The starting design is an antibody Fv modelled against a glutaredoxin from Bacteroidota, with loops from both chains resting on the target. All structures and binding effects described here are computed, not measured.

Target: MKKLELYTTFACPHCKTMKRTISEVLPEFEGQFQFSEISASSPIGYIKSLKNNIHSAPTLLIDGRVMARTALSKTELINLLKSEL

Starting design: VH: EVQLVESGGGLVQPGGSLRLSCATSGYSFDYTVIHWVRQAPGKGLEWVASIKPFFSSTNYNQRFKGRFTISLDKSKRTAYLQMNSLRAEDTAVYYCASGFFSAIDYWGQGTLVTVSS VL: DIQMTQSPSSLSASVGDRVTITCRASQSIYSGGLNFLHWYQQKPGKAPKVLISYASSLASGVPSRFSGSGSGTDFTLTISSLQPEDFATYYCQHSKGGTYTFGQGTKVEIK

The prefixes H: and L: mark heavy- and light-chain residues, numbered sequentially along each chain; unprefixed residues belong to the target.

The binding surface is mostly aromatic. H:Y27 touches F10, H:Y31 covers S41, S42, P43 and Y46, and H:F54 and H:F55 lie along the helix bearing Y46, I47 and L50. In CDR-H3, H:F100 meets T9 and F10, while H:F101 sits between T9 and the I54–A57 loop. L:L34, L:F36 and L:Y54 surround H55, with L:Y54 hydrogen-bonded to its backbone. Each step modifies the baseline, meaning the best design so far.

## Step 1: L:L34Y/L:S57H

Judged against the starting design, the L:L34Y/L:S57H variant's predicted hold is far looser. Originally, L:L34 in CDR-L1 contacts H55 and R69, and L:S57 in CDR-L2 grazes T70. The variant cannot be placed reliably, so contacts do not reveal which larger side chain is responsible.

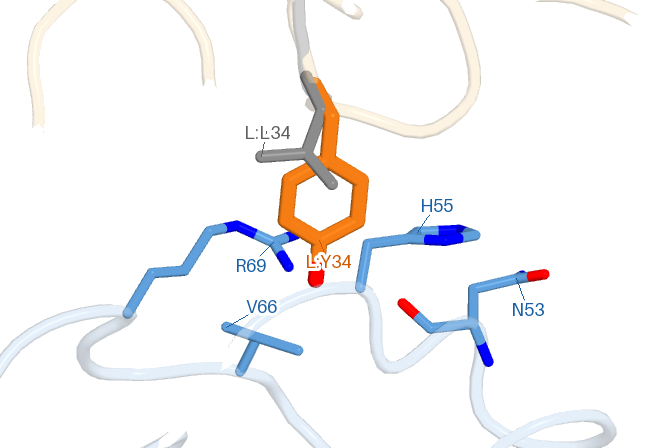
L:L34Y overlaid on the earlier pose near H55 and R69, with the old side chain gray, the new one orange and target residues blue. Each close-up shows one of several predicted models, with close polar atoms joined by dashes; the discussion ignores those that don't recur across predictions.

## Step 2: H:F54I

The H:F54I variant is predicted to perform far worse than the baseline. The CDR-H2 phenylalanine rests on Y46 and I47, whereas isoleucine yields no dependable pose. Hydrophobicity alone seems insufficient: a branched side chain may not cover this helix as a flat ring does.

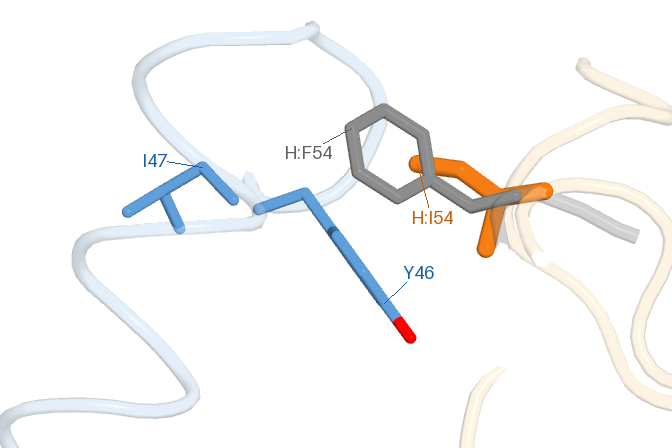
H:F54I beside Y46 and I47.

## Step 3: H:F101L/L:G33N

In the model, H:F101L/L:G33N seems to hurt greatly. H:F101 spans T9 and I54–A57, L:G33 has no lasting contact, and the variant's placement is uncertain. Losing the central ring is a plausible cause, although replacing glycine could also distort CDR-L1.

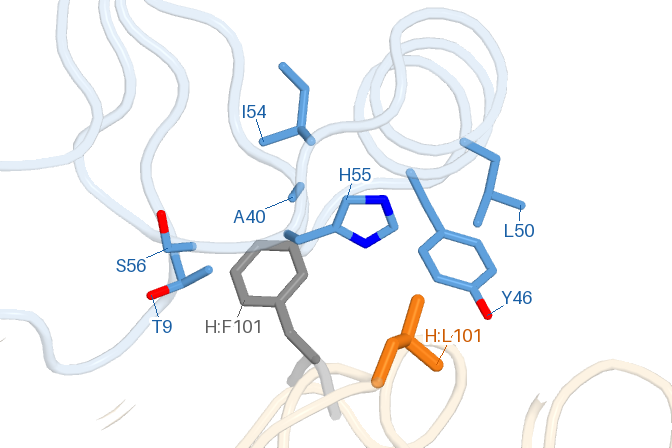
H:F101L overlaid on the earlier pose among T9, I54, H55 and S56.

## Step 4: H:Y31D

With H:Y31D, predicted binding drops sharply. The CDR-H1 tyrosine covers S41–P43 and Y46, but no clear binding mode emerges with aspartate. A short, charged group is probably a poor partner for the proline and tyrosine rings.

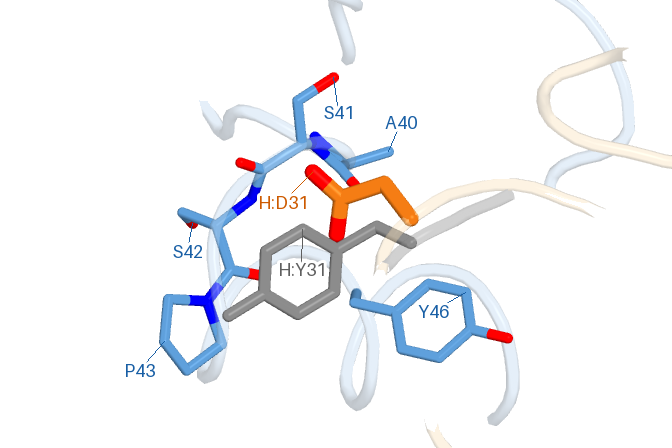
H:Y31D overlaid on the earlier pose near S41, S42, P43 and Y46.

## Step 5: L:L34Y

L:L34Y alone is predicted to stabilize the complex and is carried forward. Tyrosine keeps leucine's contacts with H55 and R69 and adds a hydrogen bond to the H55 backbone, plausibly satisfying an exposed polar group in this loop. The loss in step 1 therefore points to L:S57H, alone or in combination.

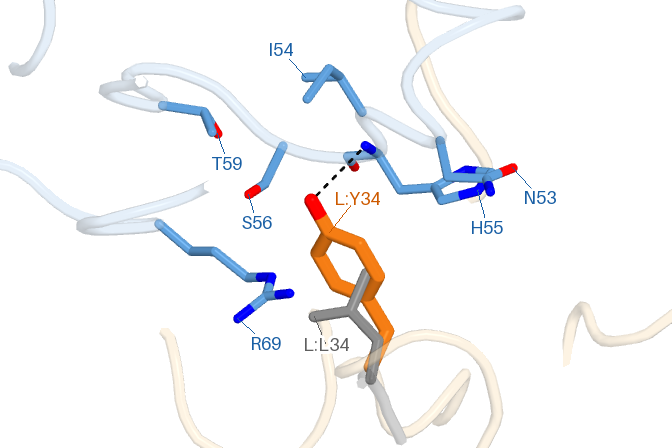
L:L34Y beside the N53–S56 loop and R69.

## Step 6: H:G26L/H:Y31R

Relative to the new baseline, H:G26L/H:Y31R has a much weaker computed hold. H:G26 only brushes F10, whereas H:Y31 covers the patch around P43; the variant has no trustworthy pose. Together with step 4, this suggests that neither charge replaces the ring, although H:G26L may contribute.

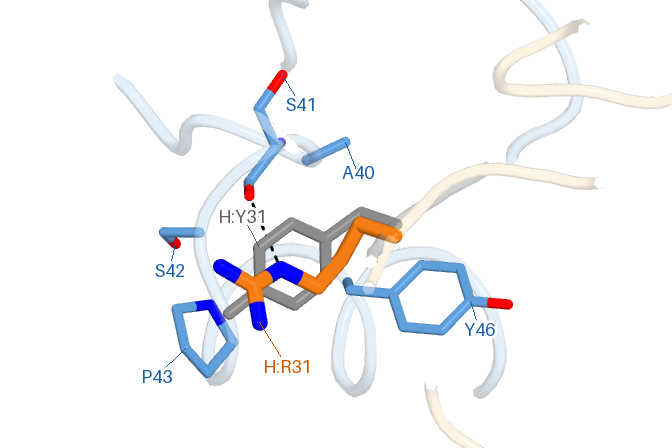
H:Y31R near S41, S42, P43 and Y46.

## Step 7: L:Y34W

The L:Y34W variant performs worse than the baseline in the prediction. Tryptophan contacts I54, H55, S56 and R69, but hydrogen-bonds to the backbone of N53 instead of H55. The L:G33 backbone also gains a bond to R69. These additions apparently do not make up for tyrosine's fit at H55.

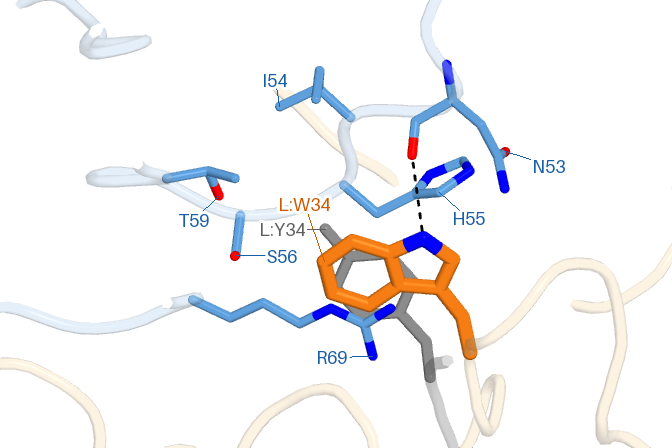
L:Y34W against N53–S56 and R69.

## Step 8: H:S102D/L:G32H

The H:S102D/L:G32H pair seems to help modelled binding, and both substitutions are kept. H:D102 lightly touches H55, where serine made no steady contact. L:H32 rests on N53, whereas glycine only skimmed R69. The added packing and a carboxylate near the target histidine could each contribute, but neither is isolated.

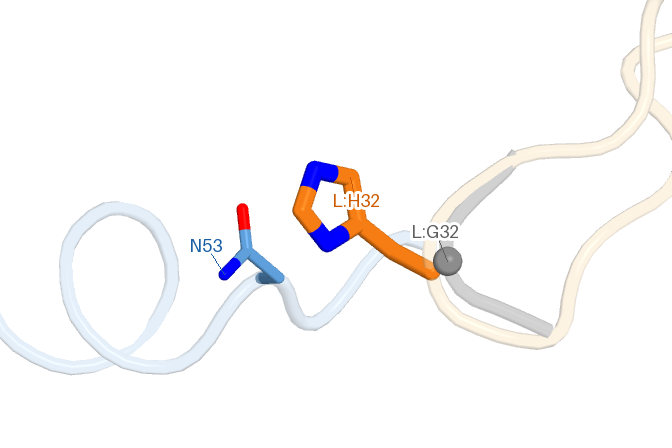
L:G32H beside N53.

## Step 9: H:F101Q

With H:F101Q, expected binding falls steeply. Glutamine hydrogen-bonds to H55 and the I54 backbone, and H:D102 gains a bond to H55. However, phenylalanine's packing against T9 and I54–A57 shrinks to H55 alone. Polar bonds, which must compete with water, appear to be a poor exchange for that nonpolar coverage.

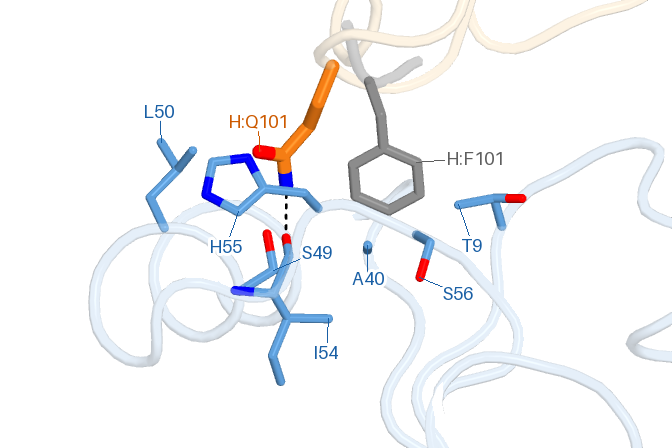
H:F101Q among T9, I54, H55 and S56.

## Step 10: L:Y34L

The L:Y34L reversion strongly destabilizes the modelled complex. Leucine still meets H55 and R69, but the bond to the H55 backbone disappears, and L:Y54 loses contact with S56. Tyrosine's hydroxyl may thus help seat the surrounding light-chain residues.

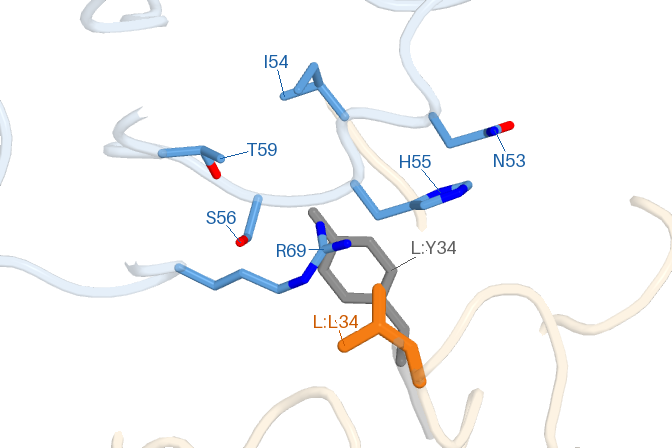
L:Y34L near H55, S56 and R69.

## Step 11: H:G26N/H:S28Y

Compared with the baseline, H:G26N/H:S28Y is predicted to hold the target more firmly, and both substitutions are retained. H:N26, like glycine, only brushes F10. H:Y28 lies against F10 and S41, where serine had no stable contact. Meanwhile, H:Y27 leaves F10, and H:F55 leaves Y46 and L50. The new ring may offset these losses, but the gain can be assigned only to the pair.

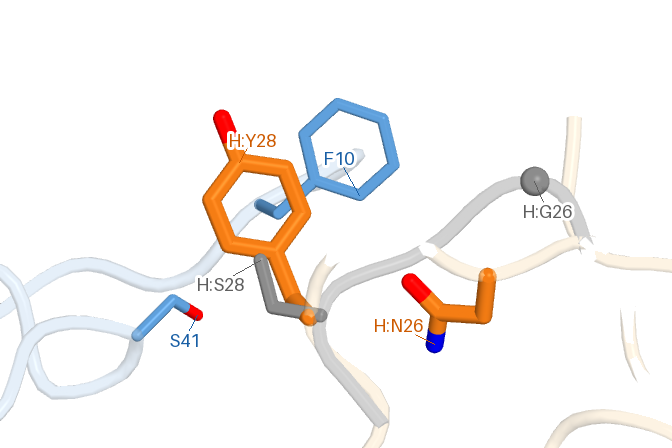
H:G26N/H:S28Y beside F10 and S41.

## Step 12: H:Y106T/L:Y34N

The H:Y106T/L:Y34N variant is expected to perform worse than the baseline. H:T106 loses tyrosine's faint contact with A11. L:N34 still touches H55 but trades the backbone hydrogen bond for one to R69, perhaps because it is shorter. H:F55 regains Y46 and L50, and L:S60 meets H14. Either substitution could account for the decline.

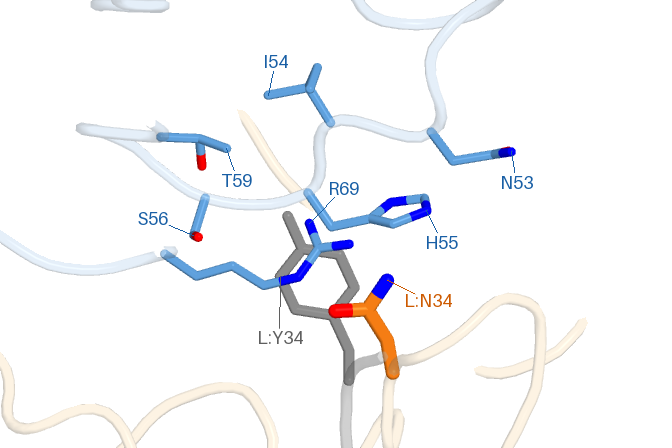
L:Y34N near H55 and R69.

## Step 13: H:S56G/L:Y34L

H:S56G/L:Y34L appears to hurt computed binding. Neither H:S56 nor its replacement engages the target steadily, while L:L34 keeps the H55 and R69 contacts without the hydrogen bond. That loss is a likely cause, despite H:F55 returning to the helix.

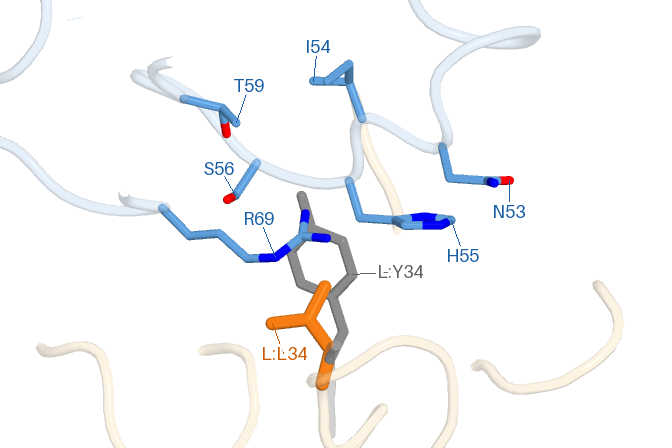
L:Y34L beside N53–S56 and R69.

## Step 14: L:Y34L/L:F36L

With L:Y34L/L:F36L, predicted binding goes down. H55 loses both its hydrogen bond to L:Y34 and its packing against L:F36, where leucine presumably falls short. New contacts from L:H32 to H55 and from H:F55 to the helix do not appear to compensate.

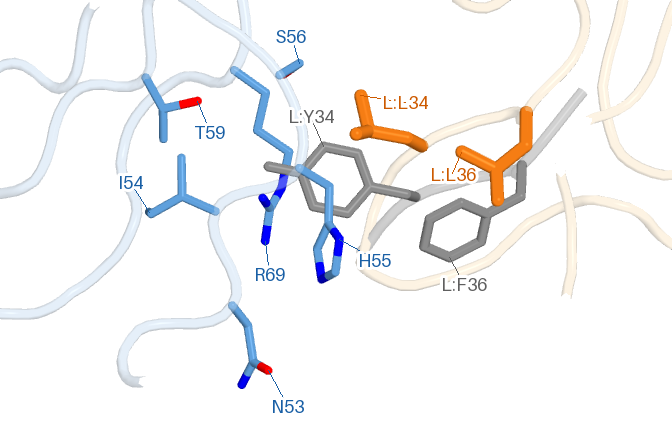
L:Y34L/L:F36L around H55, with R69 nearby.

## Step 15: L:S31E/L:Y34L

L:S31E/L:Y34L is computed to destabilize the complex. Glutamate, like the serine it replaces, finds no lasting partner on the target. Leucine again lacks the H55 backbone bond and H:F55 again meets the helix, so the added charge offers no evident rescue.

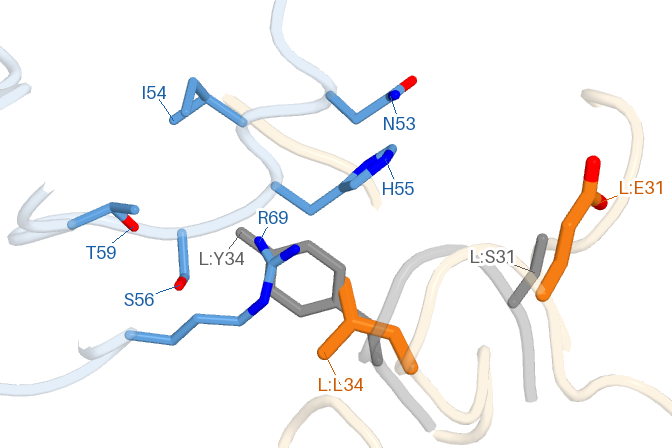
L:S31E/L:Y34L with N53–S56 and R69.

## Step 16: L:Y34L

Against the current baseline, L:Y34L alone gives a looser predicted hold. Packing against H55 and R69 persists and H:F55 regains the helix, but the backbone bond is absent. The reversion by itself could therefore explain the direction of steps 13–15.

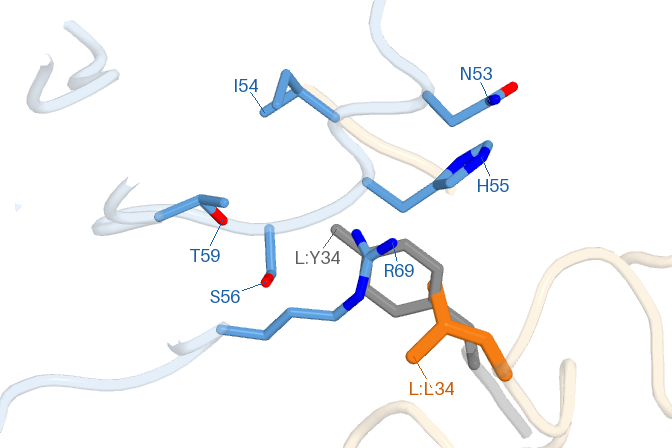
L:Y34L near H55, T59 and R69.

## Step 17: L:F36T

The L:F36T variant is predicted to fare worse than the baseline. Threonine loses phenylalanine's contact with H55, although L:Y34 gains a bond to the S56 backbone and H:F55 returns to Y46 and L50. A ring beside the target histidine seems to matter more than these adjustments.

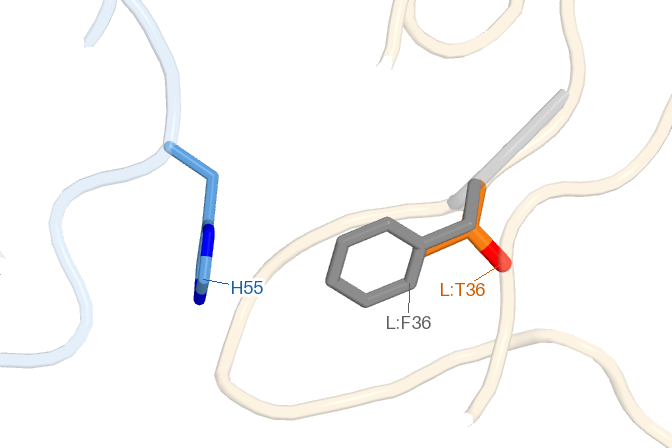
L:F36T beside H55.

## Final design and target preferences

The best design is that of step 11, carrying H:G26N/H:S28Y/H:S102D/L:G32H/L:L34Y. It is predicted to bind far better than the starting design, and its interface is modelled with confidence.

Final design: VH: EVQLVESGGGLVQPGGSLRLSCATSNYYFDYTVIHWVRQAPGKGLEWVASIKPFFSSTNYNQRFKGRFTISLDKSKRTAYLQMNSLRAEDTAVYYCASGFFDAIDYWGQGTLVTVSS VL: DIQMTQSPSSLSASVGDRVTITCRASQSIYSHGYNFLHWYQQKPGKAPKVLISYASSLASGVPSRFSGSGSGTDFTLTISSLQPEDFATYYCQHSKGGTYTFGQGTKVEIK

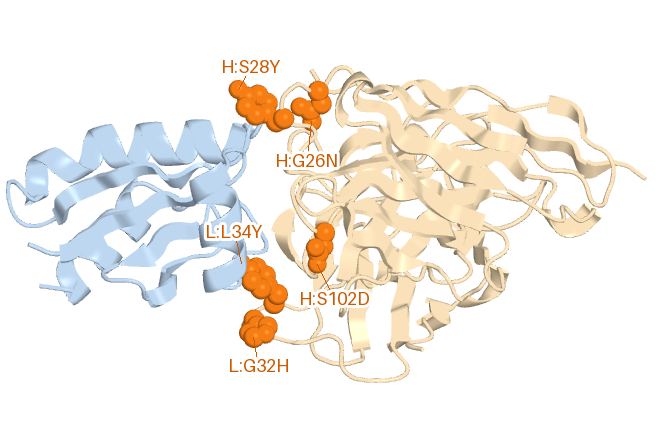
The final complex, with the target pale blue, the binder pale orange and side chains that differ from the start as orange spheres.

The predictions favor a binder that encloses the target's H55 loop in aromatic side chains. H:F101 supplies a nonpolar ring between T9 and I54–A57, L:F36 flanks H55, and L:Y34 and L:Y54 combine packing with hydrogen bonds to its backbone. At L:34, tyrosine is preferred to both leucine and tryptophan.

The surface around P43, Y46 and I47 likewise favors rings, at H:Y31 and H:F54, while H:F100, never varied, covers T9 and F10. Extending the edges with H:Y28 against F10 and S41, and L:H32 against N53, accompanies better predicted binding, though each arrives with a second substitution. Contact from H:F55 appears dispensable.

The predictions disfavor replacing the central rings with aliphatic or polar side chains, placing charge at H:31, and combining L:S57H with L:Y34. Extra hydrogen bonds or contacts are not expected to help when they cost aromatic packing or the bond from L:Y34 to the H55 backbone.